Nanobody changes against a YdhG-like protein

The site on this YdhG-like domain-containing protein from Lewinella sp. 4G2 was largely helical, with leucines and valines set among glutamates. A binder had to cover the hydrocarbon without stranding those charges away from water. Nothing was measured in the lab, so every structure and outcome here is a computed prediction.

Target: MLMLDQDQVLDEFYQRLPENQQVIALVLRELIHETLPEVKEKISWGSPFFNGKRNICYLWVPSKKNPNNAGELGICFNYAPDIEHGGYLDMADRTRYGCHYFNSAEEIDVEALRDILLKAWAR

Starting nanobody: EVQLVESGGGLVQAGGSLRLSCVASGISDNIKHLAWYRQPPGNERDWVATILPKSIIYADSVKGRFTVSRDNAKNTLYLQMNSLEPEDTATYYCWDFLRQIWGQGTLVTVSS

This is the structural model for those sequences.
Amino acid sequence: MLMLDQDQVLDEFYQRLPENQQVIALVLRELIHETLPEVKEKISWGSPFFNGKRNICYLWVPSKKNPNNAGELGICFNYAPDIEHGGYLDMADRTRYGCHYFNSAEEIDVEALRDILLKAWAR
Amino acid sequence: EVQLVESGGGLVQAGGSLRLSCVASGISDNIKHLAWYRQPPGNERDWVATILPKSIIYADSVKGRFTVSRDNAKNTLYLQMNSLEPEDTATYYCWDFLRQIWGQGTLVTVSS
Repeated sequence: MLMLDQDQVLDEFYQRLPENQQVIALVLRELIHETLPEVKEKISWGSPFFNGKRNICYLWVPSKKNPNNAGELGICFNYAPDIEHGGYLDMADRTRYGCHYFNSAEEIDVEALRDILLKAWAR
Repeated sequence: EVQLVESGGGLVQAGGSLRLSCVASGISDNIKHLAWYRQPPGNERDWVATILPKSIIYADSVKGRFTVSRDNAKNTLYLQMNSLEPEDTATYYCWDFLRQIWGQGTLVTVSS
């Protein structure tokens, strides 16, 4: 039997999220696809990765054990130090990925994220 | 300029039904990315449902009782509310999450 394709695996990831994380994740997912219509989405390392020539960003469900977690769900951008993001992305202890965490969908700064997405894509 | 106007709120007895409308103006495309929220008196705003191009997602508290639908010809989003309970009392808002535009709200009061 053929195993799940990427669409099914992605649907399962989003469908299994607790309600508050699910709302944030689906709004971010829609913003990413609206901003980057050619982006390819797939599950990597248990999370949705959004790829162009290379990884642009991924969504992240924070671990309860990690004291650096600051929200319900995050978005992390590859090569964040090379993106002009005005401090929106936080490197924490990371060297390549910078993240922003949200507690609700209303907290999403759509204009800031759209700008970062376009800059990341253009690299 | 895009505007969202909610209507259809009112007083209804518990167990009753009500249909809310959210009319979007200033949009050249079909409505695709809206949500219903509600704010109970004296409380914070709660998520109710989100409509996306290919899916509709409901808060657990309203599943099976509330249904979202759309009429693209009228640029209108509907919220059909059945089996209403006093805890459903709130001002109901629609929200365009990509444009970050809120409507002004419509009050629903459910009496016991």

Numbering runs sequentially along each chain, not by an antibody scheme. Every change was made to the binder, on the best design so far (the incumbent), and the residues it touched were the target's. Outside the CDRs, the binder's Y37 hydrogen-bonded to target E106, and its W47 lay against target E19 and V23.

The first trial combined H33->S in CDR1 with F97->L, L98->I and Q100->H in CDR3. H33 had hydrogen-bonded to E30 and touched E34, F97 had covered V27 and E30, L98 had met L31 and E34, and Q100 had met V110. Binding-wise, the variant was predicted to be impaired. S33 made no lasting contact, L97 kept only V27, I98 shifted to V110, and H100 bonded to the I108 backbone. Retreat from the target's E30 and E34 was the likely cost.

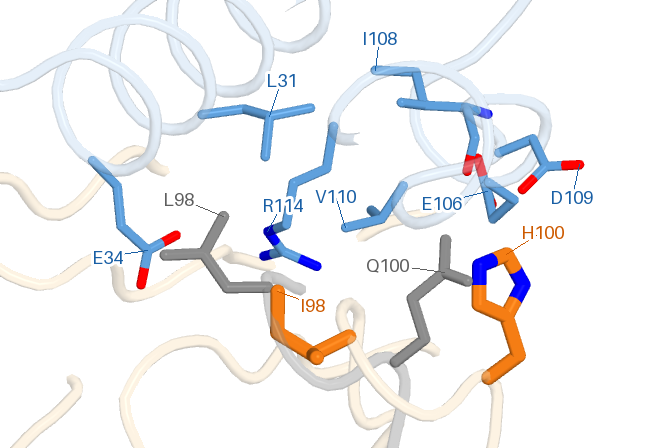
L98->I and Q100->H near target L31, E34, I108 and V110, with old side chains gray, new ones orange and target residues blue. In every panel, a dashed line is a polar contact in that particular model; some don't hold up in repeat predictions, and the text doesn't count them.

The next trial paired L52->T in CDR2 with F97->R. L52 had rested on L26 and E30, and F97 on V27 and E30. With these changes, the binder appeared in the prediction to bind far less tightly. It could not be placed reliably, perhaps because both hydrophobic side chains over L26 and V27 had become polar.

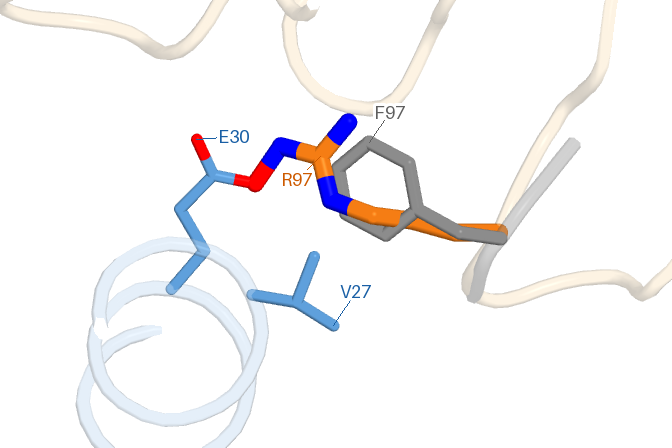
F97->R with target V27 and E30.

P53->I and A59->P followed, both in CDR2. P53 had touched E30, while A59 only grazed E19. For predicted binding, the pair was harmful. Unlike proline, isoleucine has a backbone NH, and the backbones of I53 and the binder's K54 now bonded to E30. However, F97 left E30 and L98 left L31 and E34, which may have outweighed those gains.

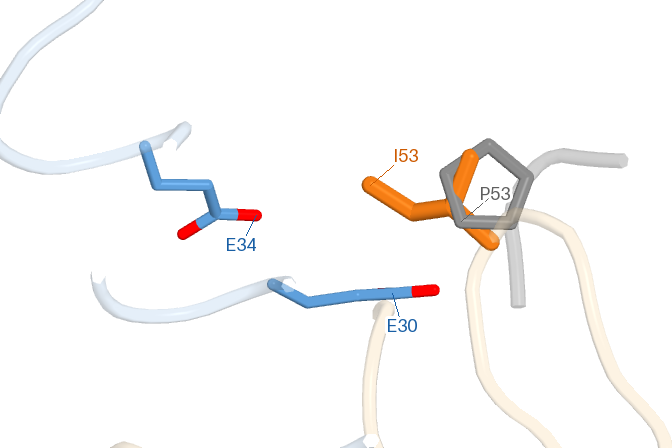
P53->I with target E30 and E34.

Another trial joined N30->P and H33->S in CDR1. The binder's N30 had no regular partner, and H33 had engaged E30 and E34. Adding these changes was expected to make binding tighter, and the variant became the incumbent. S33 kept a hydrogen bond to E30, while L98 gained contact with E30 and a backbone hydrogen bond to R114. The proline stayed clear of the target but may have stiffened the loop. Since serine had also appeared in a losing variant, its benefit was uncertain.

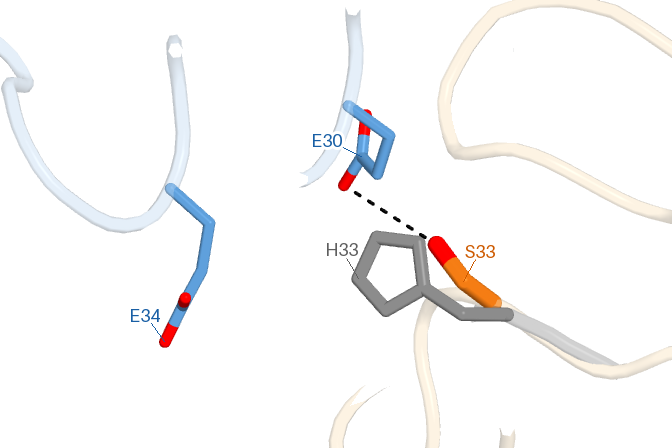
H33->S with target E30 and E34.

L52->K, I57->V, Y58->L and F97->L came next. L52 and I57 had shared L26, F97 had covered V27 and E30, and Y58 had no consistent contact. What followed for predicted binding was severe impairment. No dependable arrangement emerged. A charge over L26, with smaller side chains at 57 and 97, plausibly undermined the hydrophobic contact.

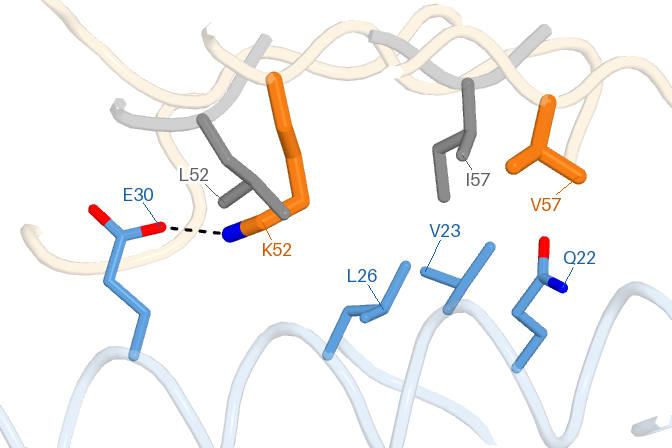
L52->K and I57->V with target Q22, V23, L26 and E30.

S33->G and I57->T altered the serine bonded to E30 and the isoleucine against L26. Computed affinity declined from the incumbent's. G33 lost the hydrogen bond, having no hydroxyl, and T57 touched Q22 and L26. Either the missing bond or the more polar cover for L26 could have been responsible.

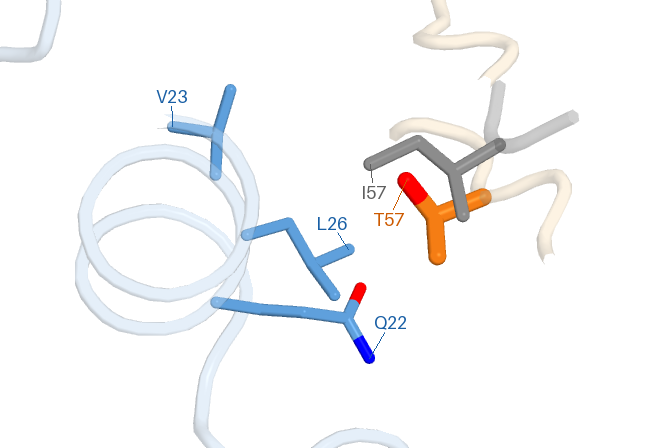
I57->T with target Q22, V23 and L26.

The following trial combined P53->I, S55->N, Y58->I and L98->K. P53 had touched E30, and S55 and Y58 had no stable partners. L98 had met E30, L31 and E34, with a backbone bond to R114. In modelled binding, the variant was improved, and it became the incumbent with all four changes. K98 gave up L31 and R114 but formed salt bridges with E30 and E34. I53 bonded to E30 through its backbone, N55 reached L26, I58 brushed E19, and L52 extended to V27. Lysine's charge suited the glutamates and probably helped, though its contribution was not isolated.

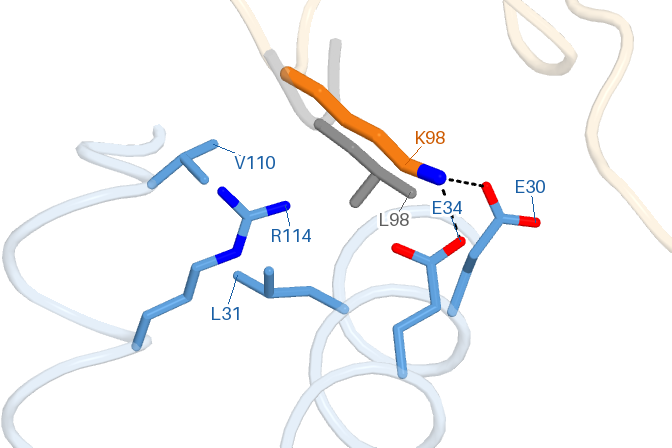
L98->K with target E30, L31, E34 and R114.

T50->S and N55->K changed a threonine that skimmed V23 and the asparagine lying on L26. With them, the binder was predicted to hold the target much less tightly. S50 fell out of contact, K55 scarcely reached L26, and L52 lost V27. Thinner cover of the hydrophobic patch may have contributed, but these modest shifts did not fully explain so large a drop.

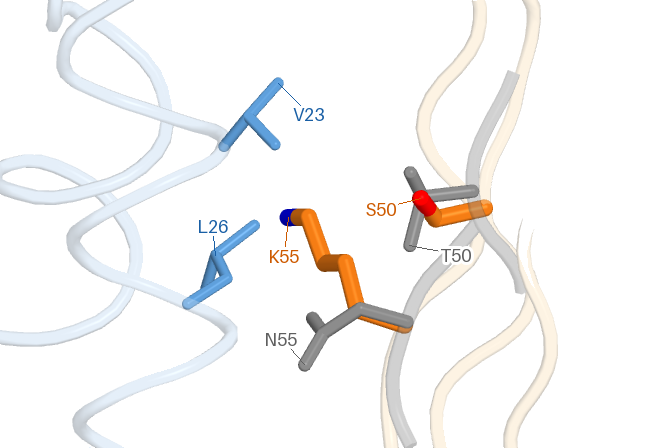
N55->K and T50->S with target V23 and L26.

L52->K, I57->Q, W95->H and Q100->H were tried together. L52 had spanned L26, V27 and E30, I57 had covered V23 and L26, W95 had lain on A105 and E106, and Q100 had bonded to the I108 backbone. For modelled binding, the set was very harmful. The complex was too uncertain for contacts to be read. Three hydrophobic side chains had turned polar or charged, a likely cause.

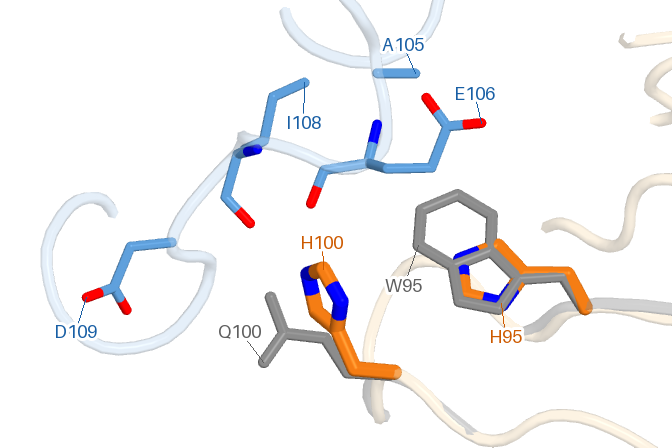
Q100->H and W95->H near target A105, E106, I108 and D109, with the variant overlaid on the earlier design's pose.

I53->N and I57->L came next. I53 had touched E30 and bonded to it through the backbone, while I57 had covered V23 and L26. Adding these changes was predicted to make binding much weaker. L57 kept both partners, and N53 hydrogen-bonded to E30 but no longer nestled against it. S33 lost its bond to E30, K98 sat less closely on that glutamate, and N55 left L26. Disturbance around E30 seemed the likelier cause.

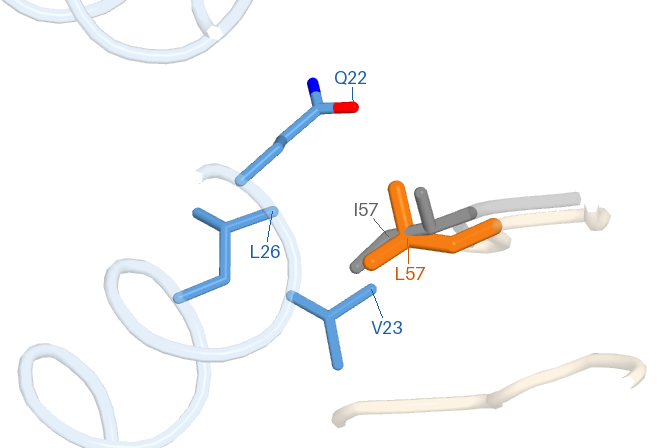
I57->L with target Q22, V23 and L26.

L52->H and A59->L replaced the leucine across L26, V27 and E30 and the alanine at the fringe of E19. The computed consequence for binding was a large impairment. The binder's position was left unresolved. A polar, rigid imidazole may have fitted leucine's place poorly, although added bulk at 59 could also have mattered.

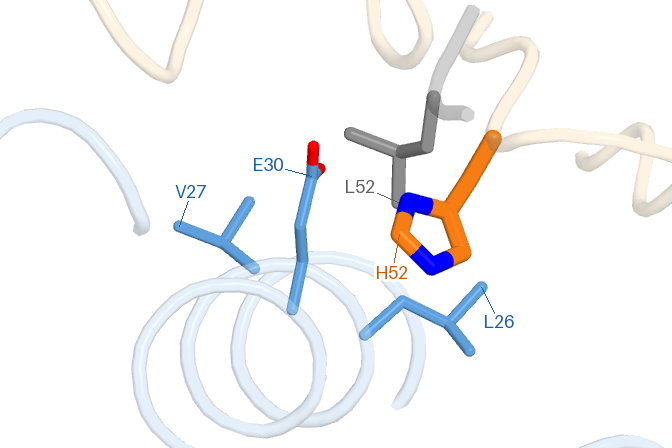
L52->H with target L26, V27 and E30.

S33->R and L52->N changed the serine bonded to E30 and the same central leucine. Predicted affinity fell far below the incumbent's. R33 formed salt bridges with E30 and E34 but approached the target's positively charged R114. N52 bonded to the L26 backbone and still touched V27 and E30, while N55 left L26 and W95 left A105. The new polar contacts apparently could not repay the lost hydrophobic cover and the possible repulsion.

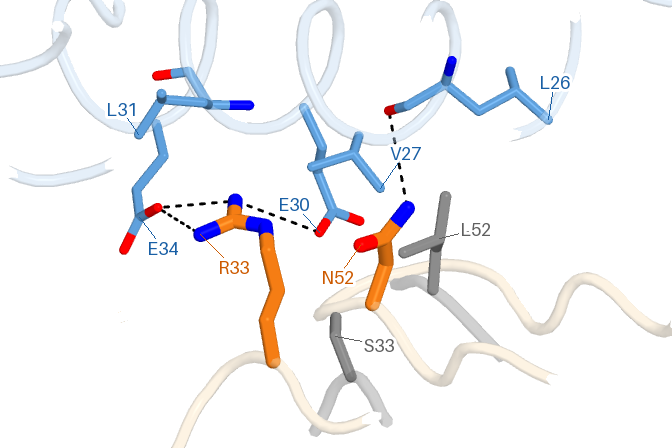
L52->N and S33->R with target L26, V27, E30, L31 and E34.

W95->T and F97->Y altered the CDR3 aromatics, which had lain on A105 and E106 and on V27, respectively. In terms of expected binding, the variant was badly impaired. T95 made no sustained contact, and Y97 kept V27 while extending to A105 and E106. K98 gained V110 and loosened against E30. Tyrosine probably could not make up for the broad indole surface removed beside it.

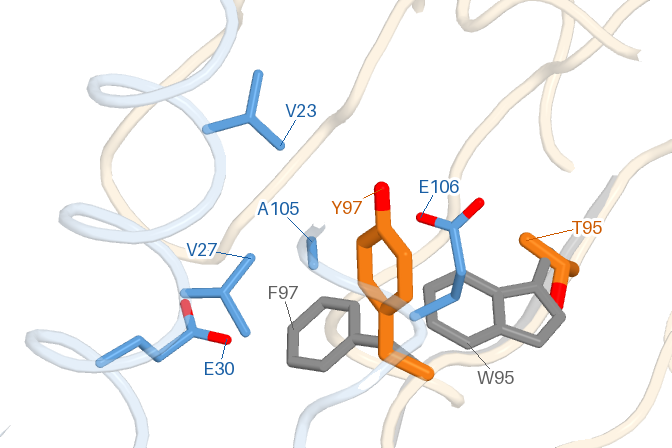
F97->Y and W95->T with target V27, A105 and E106.

I58->S and F97->N changed a residue just brushing E19 and the ring on V27. With this pair, the modelled binder appeared to bind far less tightly. S58 lost contact, and N97 turned to the backbones of I108 and V110. L52 also left V27, I53 lost its backbone bond to E30, and W95 left A105. Uncovering V27 was a likely penalty.

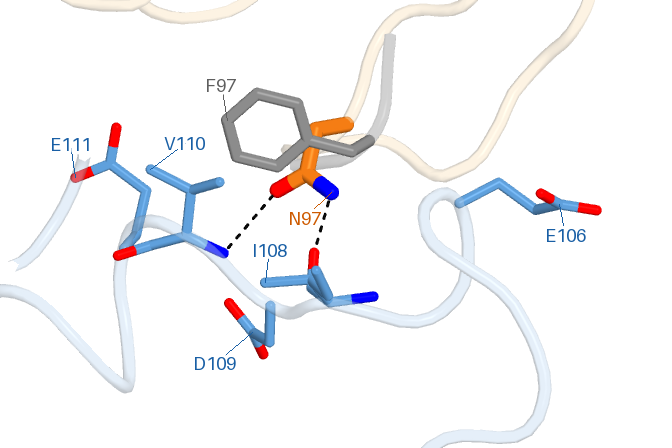
F97->N near target I108, D109 and V110, with the old binder overlaid on the new pose.

S33->Y, L52->V, I53->Y and Q100->E were then combined. S33 and I53 had bonded to E30, L52 had spanned L26, V27 and E30, and Q100 had bonded to the I108 backbone. For computed binding, the combination was strongly harmful. Both tyrosines touched E30 without hydrogen-bonding to it, and K98 lost its salt bridge there. The shorter V52 missed L26, and E100 bonded to the V110 backbone but sat near the like-charged D109. Any of these could have contributed.

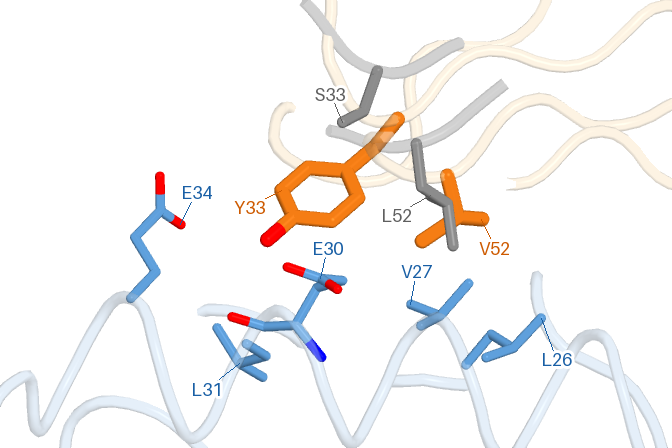
L52->V and S33->Y with target L26, V27, E30 and E34.

I53->V and I57->L changed the isoleucines against E30 and against V23 and L26, respectively. Adding them was expected to leave binding about the same, and the incumbent stayed. V53 preserved both the contact and the backbone bond with E30, and L57 added Q22, though L52 lost V27. The earlier I57->L variant differed only in having asparagine at 53, so the predictions clearly preferred valine there, perhaps for its branched, nonpolar shape.

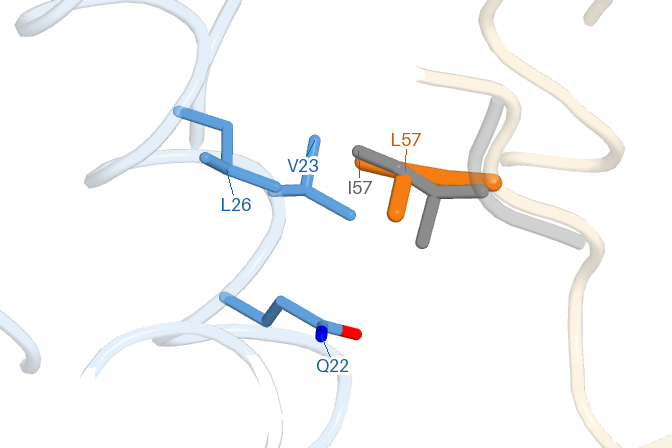
I57->L with target Q22, V23 and L26.

The best design overall came from the seventh trial and carried N30->P, H33->S, P53->I, S55->N, Y58->I and L98->K. It was predicted to bind far better than the start, with a confidently modelled interface.

Final nanobody: EVQLVESGGGLVQAGGSLRLSCVASGISDPIKSLAWYRQPPGNERDWVATILIKNIIIADSVKGRFTVSRDNAKNTLYLQMNSLEPEDTATYYCWDFKRQIWGQGTLVTVSS

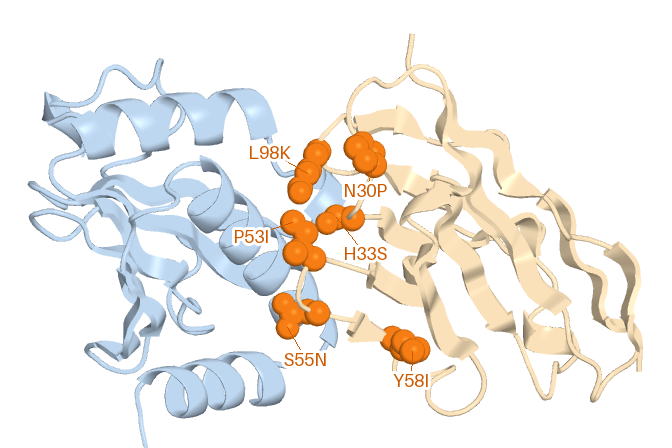
The whole final complex, with the target pale blue, the binder pale orange and side chains differing from the start as orange spheres.

The predictions favored hydrophobic cover for the target's V23, L26 and V27, supplied by leucine at binder position 52, isoleucine or leucine at 57 and phenylalanine at 97, with tryptophan at 95 over target A105 and E106. Every replacement of L52 or F97 accompanied a predicted loss, though always alongside other changes. For the target's E30, they favored serine at 33 and isoleucine or valine at 53 with its backbone free to bond, plus lysine at 98 bridging to E30 and E34. The binder's Y37 and W47 also carried the interface but were never varied. The patterns to avoid were polar or smaller side chains at 52, 95 and 97, asparagine at 53, bulk at 33, and possibly an acid near the target's D109.